# Fitting a helical minibinder to a transmembrane protein

The surface covered by this binder was mostly helical, with small and nonpolar side chains lying among polar and charged ones. It belonged to a target identified only as a transmembrane protein, possibly a single domain of it.

Target sequence: MLAFWFGPPGSAAETAARQRKLWFGKTPENDVAVSERFGQTLEQAAHGALDAWAKTPRGRLALVIVLDQFPHHVYRGRREAFACDAQALTLSLAAIATGEDRELAPLERVFLYLPLEHAESLAVQEQAVSLFETLAGEAAPPERAVFDDFLNYARRHRDVVARFGRFPHRNAILGRASSPAEIEFLKQPGSGF

Starting binder, 63 residues: NELQKLFIALYFFFLSAREKKERNKDLIISEVKRIADSYDLSDEDDKKFFERQTKIFLDLYFQ

A model of the two together, with the target as the first chain:
């Protein structure tokens, strides 16, 4: 699973350049590839059958990626895409609170921290921004640009939750009525990240 | 979501405990139970998930 997500070993810049289509591309091909290869893995993880993975730092990271990233490929446009967010967040918070996250490479920590960025809690969003600020501050050129990009995304997510208390782009999928301010915001490009 | 709120509360508790270097196992377990009791987890799947993840968390904290 981690070899699929990160590919062969390399610098953070090399890895990000190679893997960006998988990470950020919203293509049917990616959705099919993830669903066919890891659809059963996601189902097992969601039901607690893979909880033993969390006994090691890299095993916890693998479980976090399965629960945080794969539902969006398998359940694109459906409420089930968000169903594992609480599980993923819990695993990430545990790693941060115990210092386990520091055993991971910087680019691996990005994906360990992403569940915080997905939480509809300003307190958690502020923690996410702080963690991404640390990653960017520790990185040296040329790799800092990669972490500055992730930090920018974290700040964008925090700003939305600070404004609305939630992510308006999820409202339709979750059956939540949008306020007039949220309706206006949703007209903007990039409101759904 | 009561489960998510509970784990956010536990997270900040454990950050504070780590900053204070609190290692008293009985105290930590007692506070985790007190915090958990202040949240209403009516869903059995949420209760099972909470129990499983809290056990893993405590084992890591006292390792």

The binder met this surface with helices 1 and 3. Each step made one or two replacements in the best design so far, called the reference. All structures and outcomes were computed predictions, not measurements.

## 1. L15->K and D43->G

Binder L15, in helix 1, rested on target A97, while loop residue D43 had no steady target contact. The replacements rendered the binder less sticky in the prediction, and it had no reliable pose. A charge beside alanine may have been unfavorable, but glycine could also have loosened the loop.

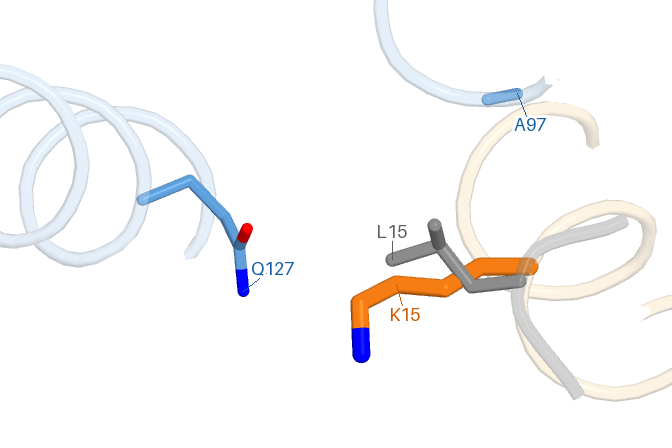
L15->K near target A97 and Q127, with the old side chain gray, the new one orange and target residues blue. Here and below, any dashes link polar atoms that lie close in one sampled model; a bond that most other predictions lack is treated as absent in the text.

## 2. F49->D

Binder F49, in helix 3, lay against target Q87. The model said aspartate weakened the interface. It could not place the variant confidently, perhaps because a short, charged side chain lacked the ring's packing surface.

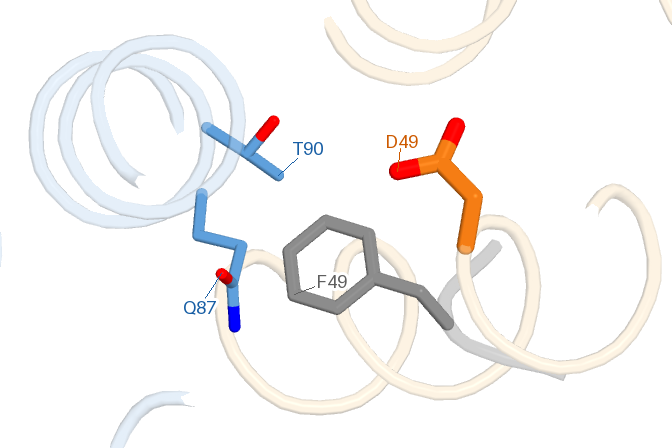
F49->D, laid onto the earlier design's pose, near target Q87 and T90.

## 3. F57->W

Binder F57, in helix 3, touched target L93 and A94. The predicted consequence for complex formation was a gain, and this variant became the reference. Tryptophan kept those contacts and reached target T90, suggesting that its larger ring covered the helix more fully.

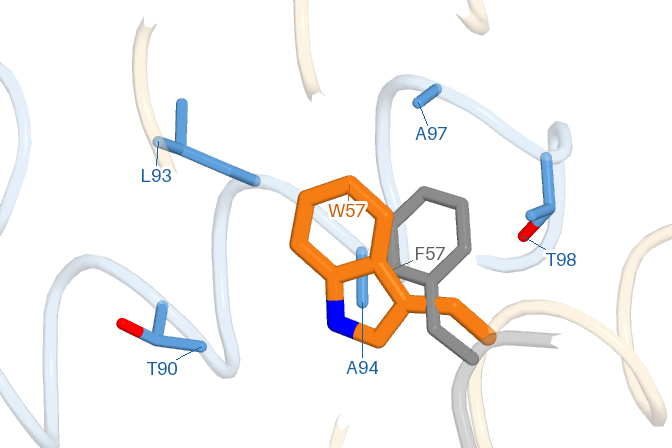
F57->W with target T90, L93, A94, A97 and T98.

## 4. L15->K

In the new reference, binder L15 only grazed target I96, A97 and Q127. Lysine alone was predicted to make the binder far less sticky. No dependable pose emerged, so even this lightly packed site seemed to resist a charge.

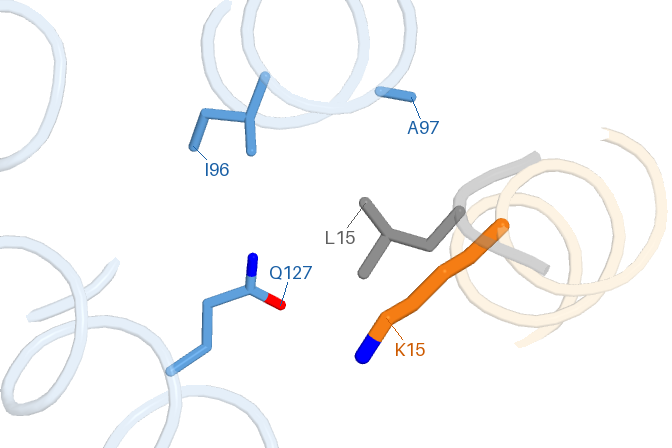
L15->K beside target I96, A97 and Q127.

## 5. W57->Y and L60->Q

In helix 3, binder W57 covered target T90, L93 and A94, and binder L60 met target T98 and E100. According to the model, the pair greatly weakened the interface and left the binder's placement uncertain. Both replacements reduced nonpolar surface, a plausible cause, but their effects could not be separated.

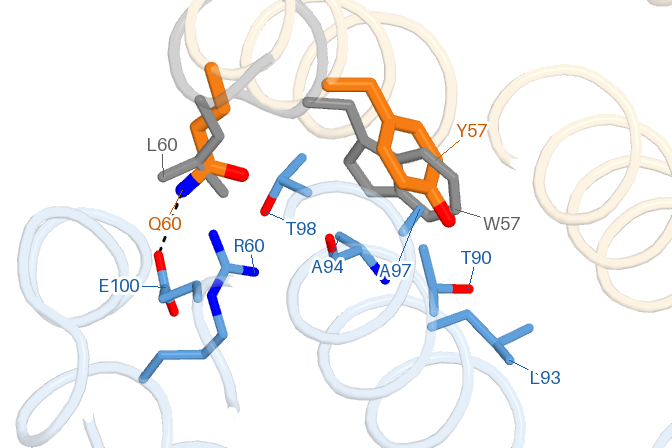
W57->Y and L60->Q near target T90, L93, A94, T98 and E100.

## 6. F7->L

Binder F7, in helix 1, leaned on target T90. For complex formation, leucine meant a large computed loss. The binder found no convincing pose. Since leucine is also hydrophobic, the ring's shape or reach probably mattered.

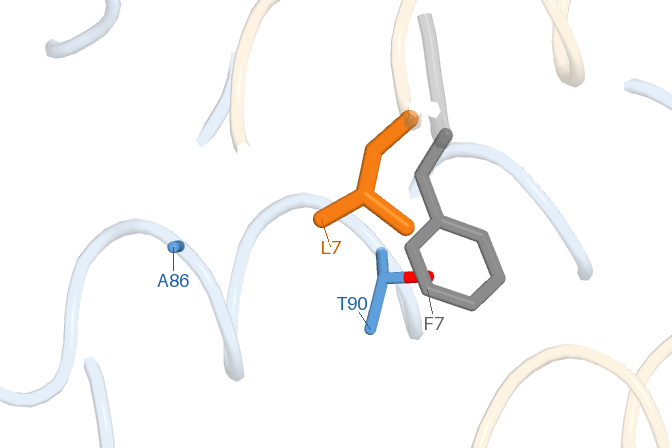
F7->L beside target A86 and T90.

## 7. A9->S and Q53->H

Binder A9, in helix 1, made no lasting target contact, while Q53, in helix 3, touched target T90. Together the replacements rendered the modelled binder far stickier, and both entered the reference.

S9 still had no steady partner, but H53 lay against target Q87, T90 and L91. Binder R52 gained a hydrogen bond to target Q87, binder W57 gained one to the target's T90 backbone, and binder L60 reached target R60. Binder I8 lost touch with target L89. The histidine ring may have seated helix 3 better, although a contribution from serine was not excluded.

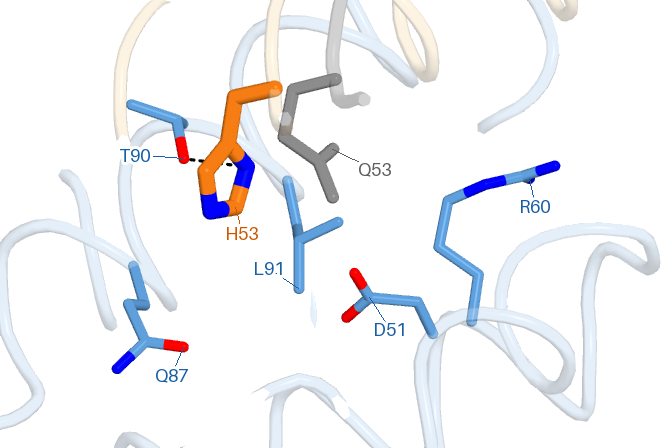
Q53->H with target D51, R60, Q87, T90 and L91.

## 8. D45->N

Binder D45, in helix 3, had no regular partner on the target. The model said asparagine left the interface about as strong, and the reference stayed. N45 found no partner either, which probably explained why removing the charge mattered little.

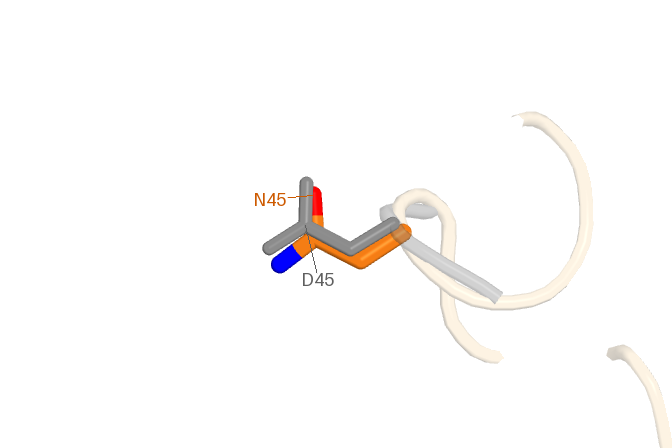
D45->N, with no target residue close enough to draw.

## 9. F7->Q and R18->W

Binder F7 touched target T90. Further along helix 1, R18 hydrogen-bonded to the backbone of target I96 and A97 and lay against target A97 and T98. The predicted result for complex formation was a large loss.

Q7 formed hydrogen bonds to target T90 and the target's A86 backbone, while W18 kept only the T98 contact. Binder W57 reached target A97, but binder Q4, F49 and H53 parted from target L89, T90 and L91, respectively. The new polar bonds apparently could not repay the combined losses.

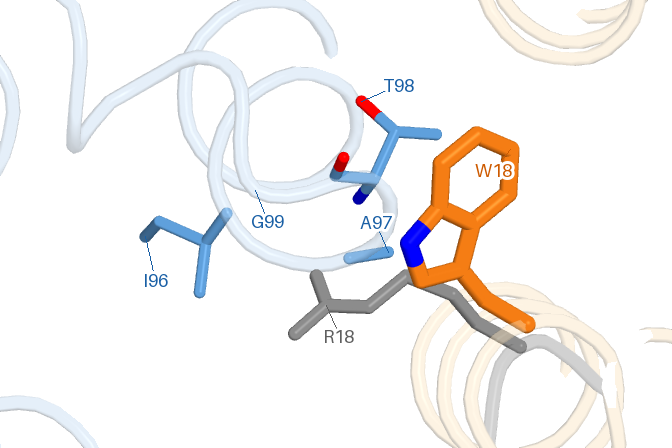
R18->W near target I96, A97, T98 and G99.

## 10. H53->Q and I56->F

In helix 3, binder H53 contacted target Q87, T90 and L91, and binder I56 contacted target D51 and L91. The replacements left the binder far less sticky in the model.

Q53 retained only T90, and F56 shifted to target K55. The hydrogen bonds gained in step 7 vanished, as did binder L60's contact with target R60. This fitted a role for histidine, though the bulky phenylalanine could also have displaced the helix.

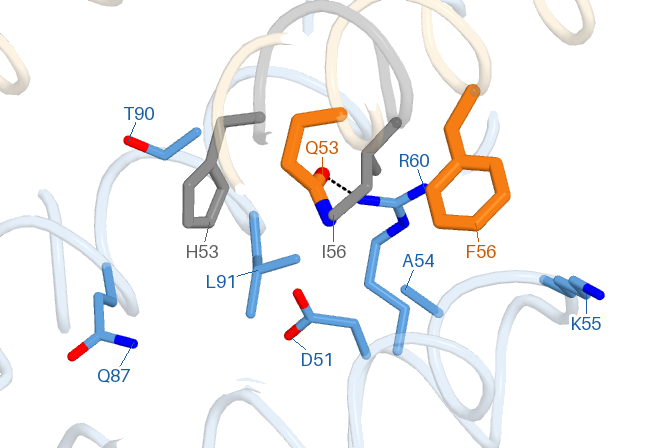
H53->Q and I56->F among target D51, K55, Q87, T90 and L91.

## 11. N24->D

Binder N24 sat in a loop without steady target contact. The model judged the interface about equally strong with aspartate, and the reference was kept. D24 did not engage the target, but binder R18 lost its hydrogen bonds to the target backbone, hinting that they were dispensable.

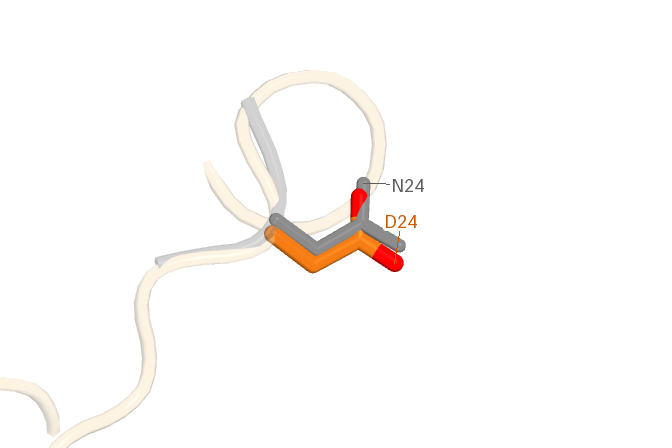
N24->D, with no target residue near enough to show.

## 12. Y11->V

Binder Y11, in helix 1, spread over target L93, I96, A97 and Q127 and hydrogen-bonded to that glutamine. Valine brought a large predicted loss in complex formation, with no trustworthy pose. Its short, branched side chain probably could not span the patch, and it also suits helices poorly.

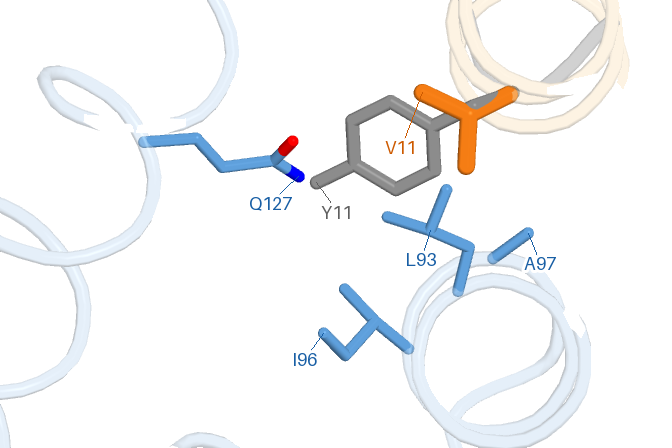
Y11->V with target L93, I96, A97 and Q127.

## 13. R52->Y

Binder R52, in helix 3, formed a salt bridge with target D51 and a hydrogen bond with target Q87. Tyrosine was predicted to render the binder far less sticky. It merely rested against D51, suggesting that a neutral ring could not replace arginine's charge and reach.

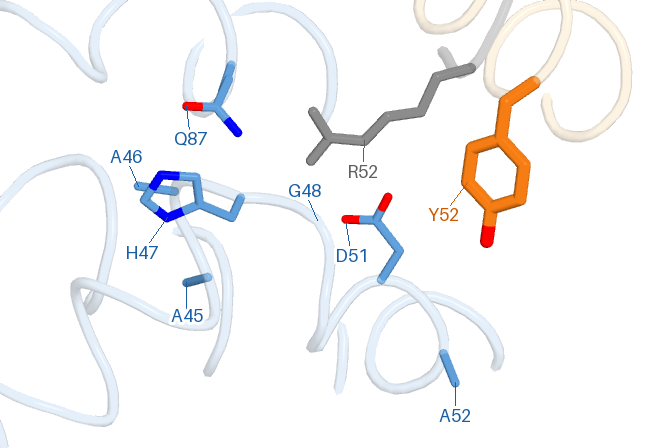
R52->Y near target G48, D51 and Q87.

## 14. Q4->E and H53->Q

Binder Q4, in helix 1, touched target L89, and binder H53 met target Q87, T90 and L91. The model said the pair weakened the interface greatly. E4 still touched L89, but Q53 kept only T90, and binder R52 lost its bond to Q87. The resemblance to step 10 pointed toward histidine, though neither step changed it alone.

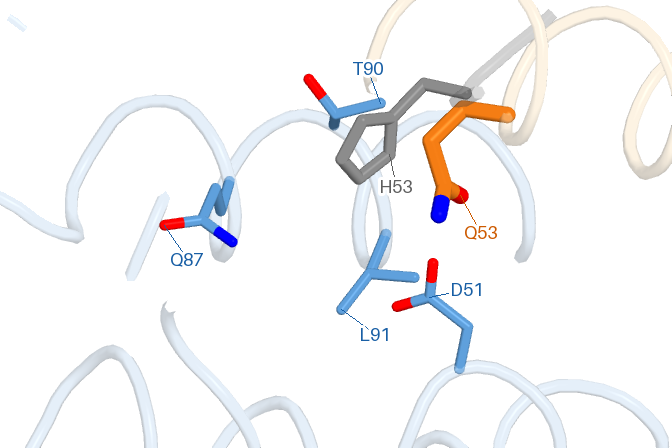
H53->Q beside target D51, Q87, T90 and L91.

## 15. Y61->S

Binder Y61, late in helix 3, lay on target T98. The computed consequence for complex formation was a loss. Serine scarcely reached T98 and was probably too small to cover it.

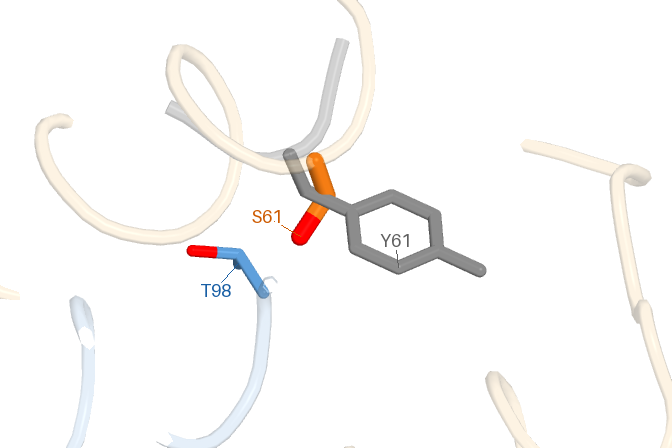
Y61->S beside target T98.

## 16. F7->W and F49->I

Binder F7 touched target T90, while binder F49 covered target A86, Q87 and T90. The replacements made the binder less sticky, as modelled.

W7 kept T90, but I49 held only Q87. Binder R52 and I56 reached target G48 and A54, respectively, and binder H53 hydrogen-bonded to target Q87, while binder R18 lost its bond to target I96. Poorer packing at position 49 or excess bulk at position 7 may have outweighed the additions.

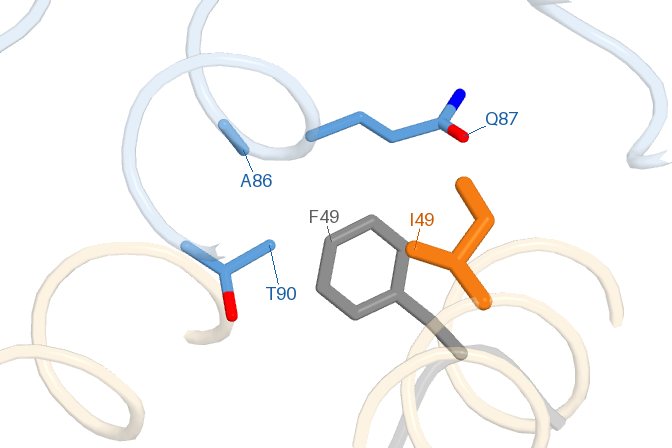
F49->I with target A86, Q87 and T90.

## 17. Y11->F

Binder Y11 covered target L93, I96, A97 and Q127, with a hydrogen bond to the last. The model said phenylalanine left the interface's strength essentially intact, and the reference stood. F11 kept the packing without the hydrogen bond, while binder H53 slipped off target L91. Taken with step 12, this suggested that the ring mattered more than the hydroxyl.

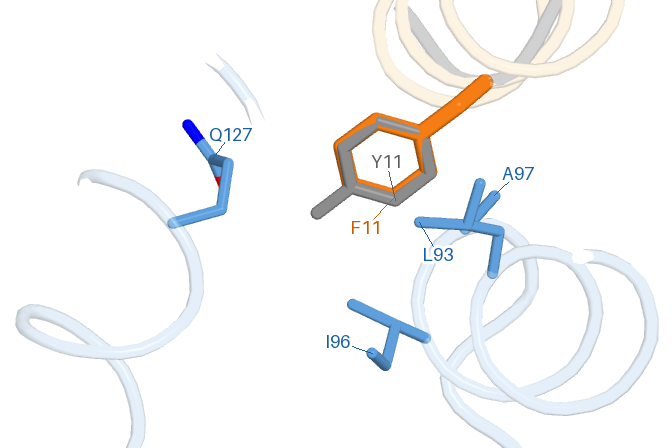
Y11->F against target L93, I96, A97 and Q127.

## What the predictions favored

The best design came from step 7. It carried A9->S, Q53->H and F57->W, had a confidently modelled interface, and was predicted to bind far better than the start.

Final binder: NELQKLFISLYFFFLSAREKKERNKDLIISEVKRIADSYDLSDEDDKKFFERHTKIWLDLYFQ

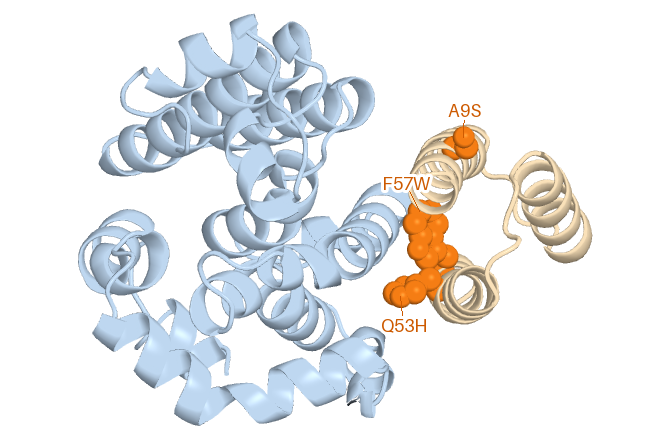
The whole final complex, with the target pale blue, the binder pale orange and side chains that differ from the start as orange spheres.

The predictions favored broad rings laid along the target's helical stretch from A86 to T98. On binder helix 1, that meant phenylalanine at 7 and tyrosine or phenylalanine at 11, supported by leucine at 15. On helix 3, it meant phenylalanine at 49, tryptophan at 57 and tyrosine at 61, with arginine at 52 to pair with target D51. Binder H53 was probably important too, although it, like binder R18, I56 and L60, was changed only alongside another residue.

The modelled interface argued against lysine at binder position 15, aspartate at 49, smaller nonaromatic side chains at 7, 11 or 61, and giving up the salt bridge at 52. Changing the charge at binder positions 24 and 45, which lacked steady target contacts, made little predicted difference.